Biochemist: The starting design is an 89-residue minibinder against a NUDIX domain-containing protein from Alphaproteobacteria.

The target is: MANLLSKTLFSLSFMVRAALSPVSFGVLAVVEQDGKVVLVRHSYTSGWKFPGGGVKRGEPPAEALLRELREEIGLTRSAAPELSGIYSRRIFPVTNIIALYRVRDAAFAFTPNLEIRAVMLADPAAPPPGASPAVCRRLAELTGQTPPVSYW

The binder is: HDDDDDDEEEKKKAFIALGLEIGVEYLKFMTFLSLNKDKYSKKEQLKMFIKFEEKVLEKYKDDPHLDIVKEILKAIKQSFYDGMALFSF

The two are predicted to dock like this:
Amino acid sequence: MANLLSKTLFSLSFMVRAALSPVSFGVLAVVEQDGKVVLVRHSYTSGWKFPGGGVKRGEPPAEALLRELREEIGLTRSAAPELSGIYSRRIFPVTNIIALYRVRDAAFAFTPNLEIRAVMLADPAAPPPGASPAVCRRLAELTGQTPPVSYW
Amino acid sequence: HDDDDDDEEEKKKAFIALGLEIGVEYLKFMTFLSLNKDKYSKKEQLKMFIKFEEKVLEKYKDDPHLDIVKEILKAIKQSFYDGMALFSF
Repeated sequence: MANLLSKTLFSLSFMVRAALSPVSFGVLAVVEQDGKVVLVRHSYTSGWKFPGGGVKRGEPPAEALLRELREEIGLTRSAAPELSGIYSRRIFPVTNIIALYRVRDAAFAFTPNLEIRAVMLADPAAPPPGASPAVCRRLAELTGQTPPVSYW
Repeated sequence: HDDDDDDEEEKKKAFIALGLEIGVEYLKFMTFLSLNKDKYSKKEQLKMFIKFEEKVLEKYKDDPHLDIVKEILKAIKQSFYDGMALFSF
């Protein structure tokens, strides 16, 4: 009974989300420190992913990214974010638009928190086990192994 | 015996009734989040969900089926986390 309840509530809440918010916009960062990139593991899912989050109403995307990096990984210093690409991710009938930034010369002091369980520094040419497929694709693009595409 | 059957039937009825009650409140909460998605970060949404769980536990603290309420909250938490995970990048 509990498993059916969970699936039913997930489906109903997704239909509400799709009706009320069919397009969303998020910002993510390839955060670079000394030739490595920062990956995070969220409290609510598995896998290594790029840090970032949503953009609040009226908030410029680069400012939203820096706010999310301060909250998630404890970013203390970096060069200004540079837009690397804009991608589409489809969760039918919802579309996520993702702006990926490069954040060079980063310094951070991570403390585990409600949203982020763990942080690691990864070799962009050799993603760790458990890196999400999207992370692997973006790092392959960044290191010149594959050409850029428009889907996340 | 008949007592064991009555107890199991009572638990099933309680799960359905409480599941509908608490499930409706959860869907109201999720509708609110969907209407206000640009106002709250994921961290803030997680905090709001914890408060939702606390409100339910307080409302039903003296209910003879509190263990069933906790089962329902576990299912709701799975649903909420699945939603957060689906929209993570």

How does it sit?

Structural biologist: The structures and binding effects here are all computed predictions, not measurements. Binder helices 1 and 3 lie along the target's largely hydrophobic N-terminal helix, against L5, L9, F10 and their neighbours. Helix 2 meets target loop residues Y44, L114 and E115, and the binder's tail reaches the target's strands. Each step mutates the best design so far, the reference, and is compared with it.

Biochemist: With F87→L, would the binder hold the target more firmly?

Structural biologist: No, about as firmly as before, by prediction. At the end of helix 3, F87 rests against target F14, R17, I91 and V94. Leucine keeps only R17, so the ring's broader packing appears dispensable. The reference is unchanged.

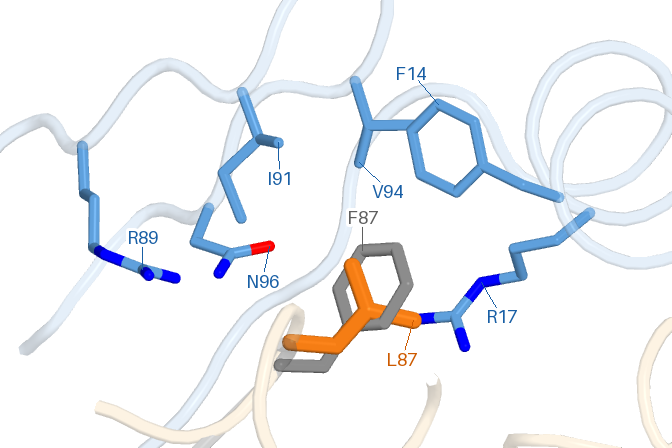
F87→L near target F14, R17, I91 and V94, with the old side chain gray, the new one orange and target residues blue. Dashes in these pictures mark polar contacts in a single prediction; the discussion ignores those that don't recur across predictions.

Biochemist: Is binding lost with I50→L?

Structural biologist: No, it's predicted to be preserved. Either side chain at this helix 2 position lies against target L114, so moving the branch point seems to matter little. I50 stays.

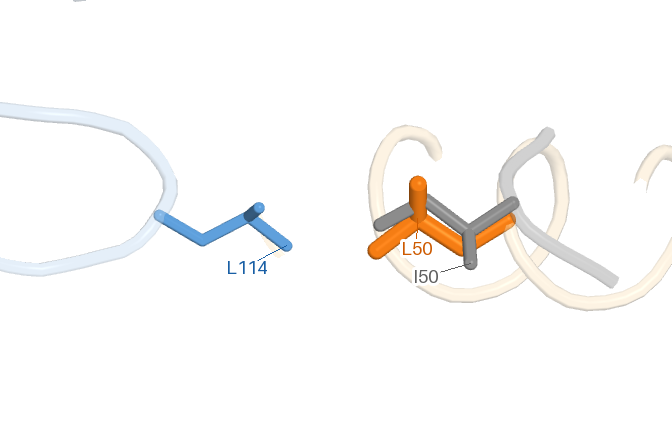
I50→L beside target L114.

Biochemist: What is the expected affinity change for M84→L + A85→I?

Structural biologist: None to speak of. Both helix 3 positions touch target Y44 before and after, and the new aliphatic side chains presumably suit its ring about as well. Neither is kept.

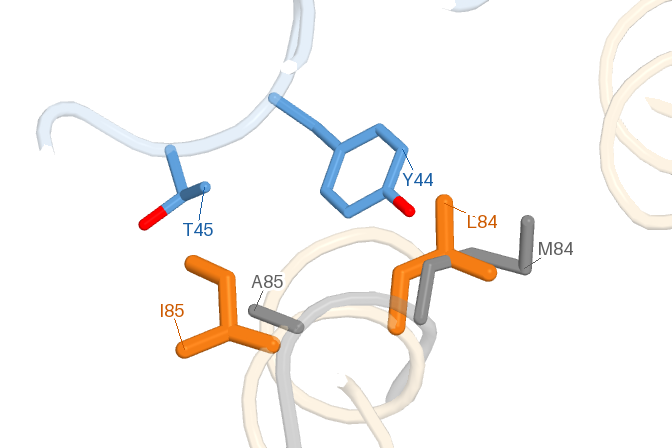
M84→L + A85→I near target Y44 and T45.

Biochemist: Does the K47→R + L86→M variant hold on more tightly?

Structural biologist: Seemingly not; its modelled grip stays similar. On helix 2, arginine settles against target L114, which lysine only grazes. On helix 3, methionine, also flexible and nonpolar, retains leucine's packing against target F10, F14 and I91 and its backbone hydrogen bond to R89. The reference stands.

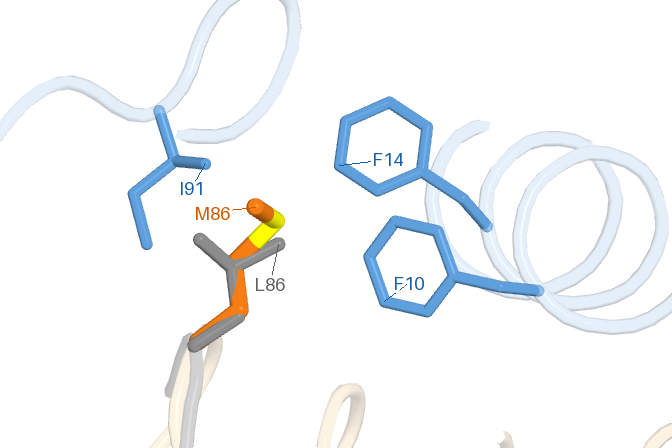
L86→M among target F10, F14 and I91.

Biochemist: Would Q78→F + F89→Q give a firmer hold?

Structural biologist: No, a far weaker one is predicted. Position 78 on helix 3 only skims target S6 either way. The binder's terminal F89 lies against target G26, L28, N96 and I98, whereas glutamine moves to K49 and makes a backbone hydrogen bond to W152. Binder S79 also loses its contacts with target S6. Vacating that hydrophobic patch may be costly, but the mutations aren't separated, and both are dropped.

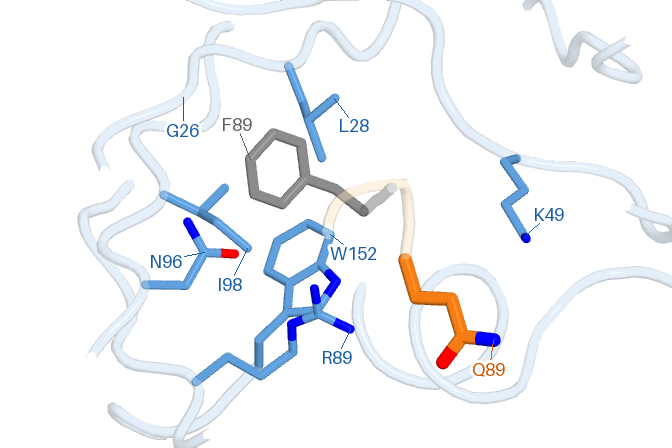
F89→Q with target L28, K49, I98 and W152.

Biochemist: Is binding lost with G19→V + Q78→T?

Structural biologist: Yes, predicted binding declines sharply. Valine on helix 1 and threonine on helix 3 turn glancing contacts with target L5 and S6, respectively, into closer ones. However, binder F15 loses target A2 and L5, and binder K12 loses M1. The branched side chains may nudge the target's N-terminus out of place. Neither carries forward.

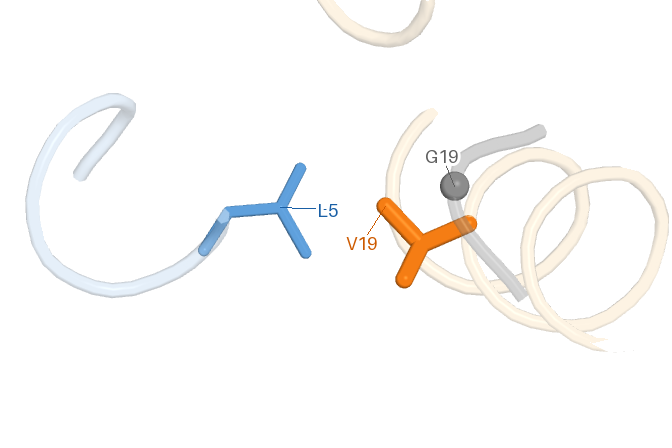
G19→V beside target L5.

Biochemist: What affinity change is expected for A85→G?

Structural biologist: A large decrease. Alanine touches target Y44, but the glycine variant can't be placed reliably, so its contacts are unknown. Since isoleucine is tolerated here alongside M84→L, I suspect that having no side chain removes packing and destabilizes helix 3. A85 stays.

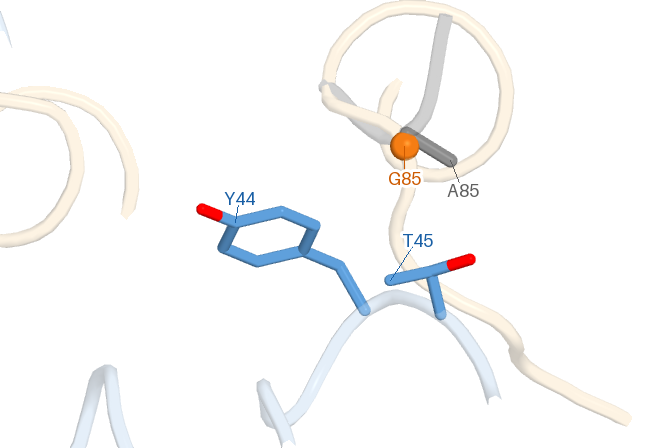
A85→G laid onto the reference's pose, near target Y44 and T45.

Biochemist: Does the K42→R + F89→P variant grip more tightly?

Structural biologist: Seemingly yes, by prediction. On helix 2, arginine hydrogen-bonds to target Y44, which lysine only brushes. Proline keeps the tail against target L28 and I98, adding packing and a backbone hydrogen bond with W152, while binder S88 gains a backbone hydrogen bond to target K49. Proline's rigid ring may steady the tail, though either mutation could be responsible. This pair becomes the reference.

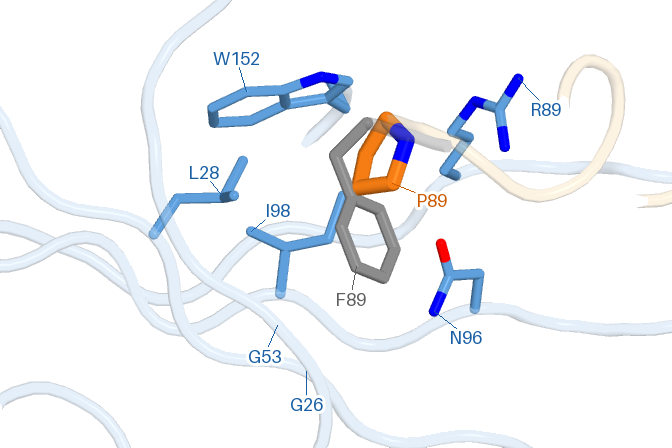
F89→P near target L28, I98 and W152.

Biochemist: With M30→Y + R42→K, would the binder hold more firmly?

Structural biologist: No, the computed hold is about the same. On helix 1, tyrosine extends methionine's contact with target S13 to V16 and R17, but binder T31 loses V16. Lysine keeps the hydrogen bond to target Y44 and forms a salt bridge with E115, suggesting that either positive residue can serve. M30 and R42 remain.

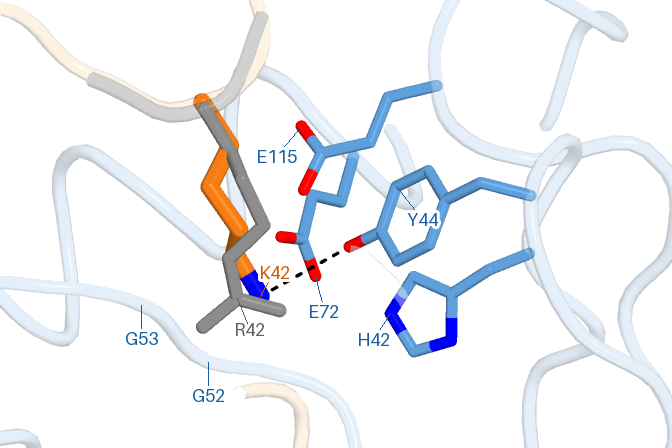
R42→K near target Y44 and E115.

Biochemist: Is binding lost with I76→G + S88→H?

Structural biologist: Yes, it's predicted to decline. In the tail, histidine keeps the backbone bond to target K49, hydrogen-bonds to H42 and touches Y44. But glycine on helix 3 all but gives up isoleucine's contact with target L9, and binder S79 loses its backbone bond to target S6. Those losses plausibly outweigh the gains. Both mutations are discarded.

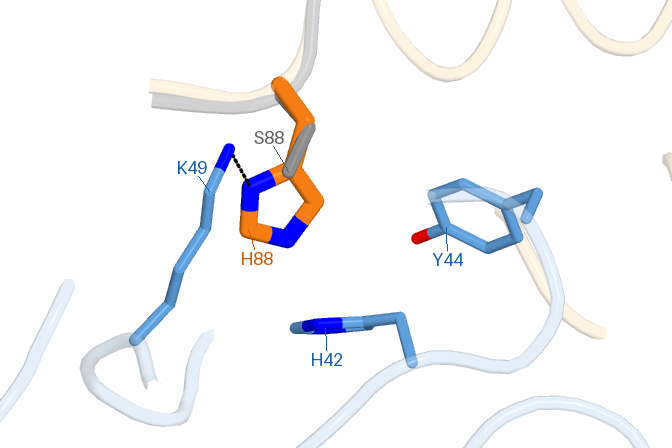
S88→H with target H42, Y44 and K49.

Biochemist: What is the expected affinity change for F15→Y + P89→Y?

Structural biologist: A decrease. On helix 1, Y15 still meets target M1 and L5, and swaps packing on A2 for a hydrogen bond to its backbone. Y89 only grazes target L28, I98 and W152, without proline's backbone bond. A poorly seated tail is a likely cause, though it isn't isolated. The reference stands.

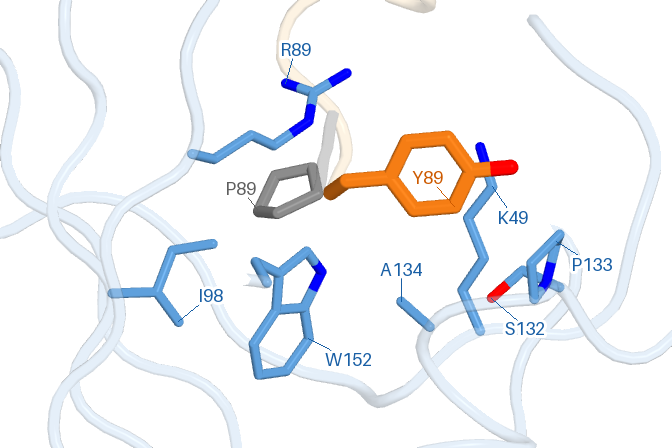
P89→Y near target K49, I98, A134 and W152.

Biochemist: Does the S34→Q + A75→Y variant hold on more tightly?

Structural biologist: Seemingly not; its predicted grip loosens greatly. Glutamine on helix 1 keeps target L20 and reaches R17, but loses serine's backbone hydrogen bond to S21. Tyrosine on helix 3 loses target L5, and the backbone bonds from binder positions 75 and 79 to target S6 disappear. One or both larger side chains may prevent a close approach. Neither is kept.

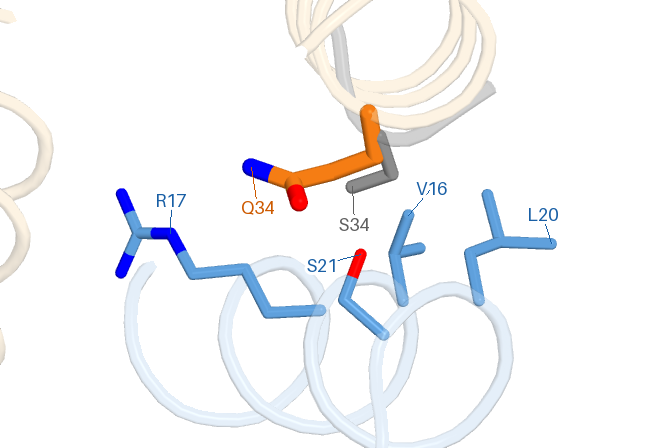
S34→Q near target R17, L20 and S21.

Biochemist: Would F87→D make the hold firmer?

Structural biologist: No, it's modelled as about equally firm. Aspartate trades the ring's hydrophobic contacts for a salt bridge with target R17. That may compensate, but leucine manages without one, so the position looks simply permissive. F87 stays.

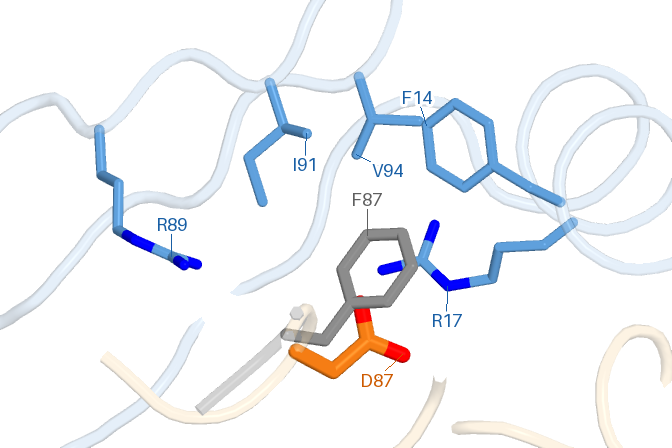
F87→D with target F14, R17 and I91.

Biochemist: Is binding lost with F15→E?

Structural biologist: Yes, computed binding declines. Phenylalanine covers target M1, A2 and L5, while glutamate scarcely reaches M1. A charged side chain is probably a poor partner for this nonpolar patch, and F15 remains.

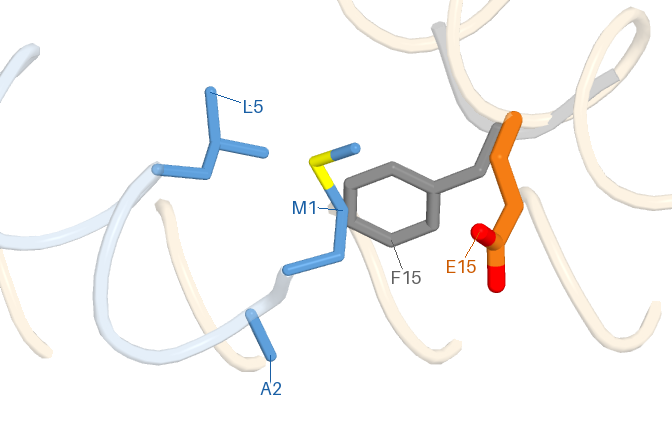
F15→E near target M1, A2 and L5.

Biochemist: What affinity change is expected for G83→F?

Structural biologist: An increase. Glycine on helix 3 hardly meets target F10, whereas phenylalanine lies against F10, S13 and R17. Binder S34 also gains a hydrogen bond to target R17. The ring appears to fill unused space along the target helix, and replacing glycine may stabilize the binder's own helix. This variant becomes the reference.

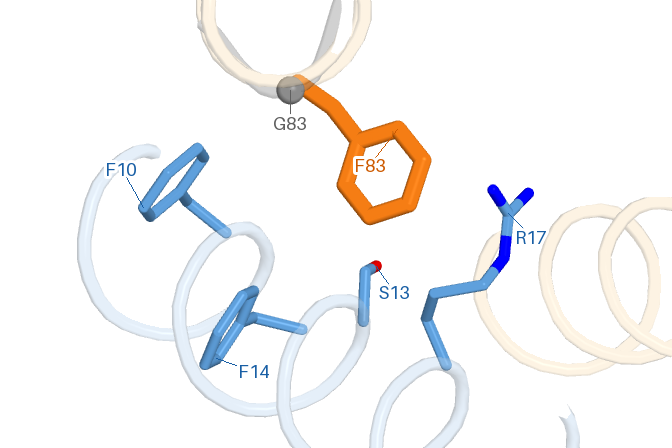
G83→F with target F10, S13, F14 and R17.

Biochemist: Does the L33→Y variant hold on more tightly?

Structural biologist: Seemingly not; its computed grip loosens. Either residue at this helix 1 position only brushes target R17. Binder K39 comes near the similarly charged target R57, but the contacts offer no clear explanation. L33 stays.

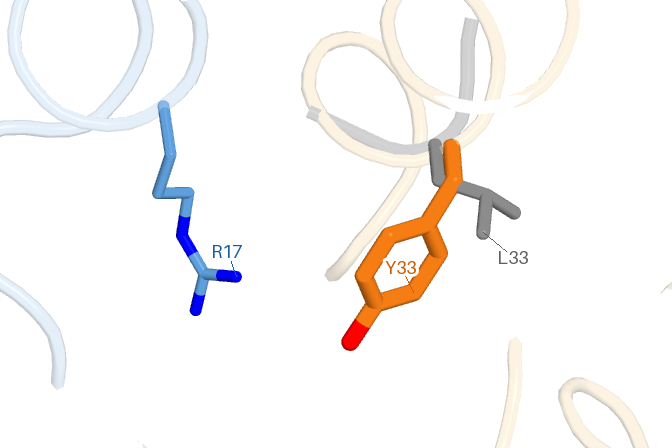
L33→Y near target R17.

Biochemist: With Y26→Q, would the binder hold more firmly?

Structural biologist: No, far less firmly, by prediction. Both residues touch target L9 from helix 1, yet binder K12, F15 and T31 lose target M1, L5 and V16, respectively. The aromatic ring may help seat the whole helix. Y26 is retained.

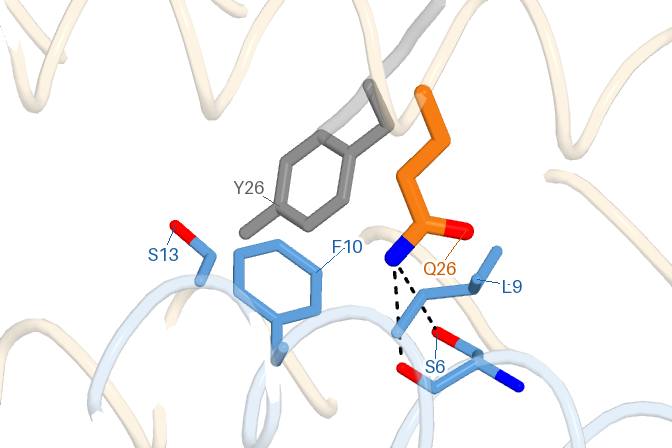
Y26→Q near target S6, L9, F10 and S13.

Biochemist: Which design comes out best overall?

Structural biologist: The one carrying K42→R + G83→F + F89→P. It is predicted to bind far better than the start, with a confidently modelled interface.

Its sequence is: HDDDDDDEEEKKKAFIALGLEIGVEYLKFMTFLSLNKDKYSRKEQLKMFIKFEEKVLEKYKDDPHLDIVKEILKAIKQSFYDFMALFSP

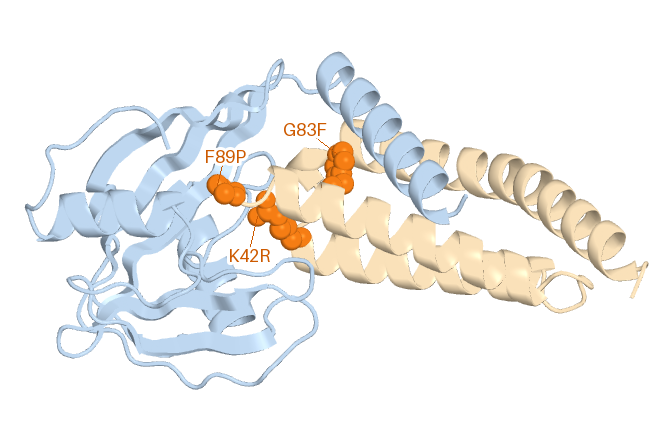
The final complex, with the target pale blue, the binder pale orange and the side chains from K42→R + G83→F + F89→P as orange spheres.

Biochemist: What does this target want from a binder?

Structural biologist: The predictions favor close hydrophobic cover of its N-terminal helix. That means aromatic binder residues at 15, 26 and 83, facing target L5, L9 and F10, supported by nonpolar side chains at 76 and 86. Phenylalanine at 83 is the only gain traced to a single mutation. Beyond that helix, they favor a positive residue at binder position 42, hydrogen-bonded to target Y44, together with a terminal proline against target L28, I98 and W152. Binder position 87 accepts quite different chemistry, while 50, 84 and 86 tolerate conservative swaps.

They disfavor glycine at binder position 85, glutamate at 15, glutamine at 26 and tyrosine at 33. Paired mutations also argue, less directly, against glycine at 76, glutamine or tyrosine at 89, and enlarging the small residues at 19, 34 and 75. Added bulk seems to pay where it fills a gap while sparing the surrounding packing and backbone hydrogen bonds.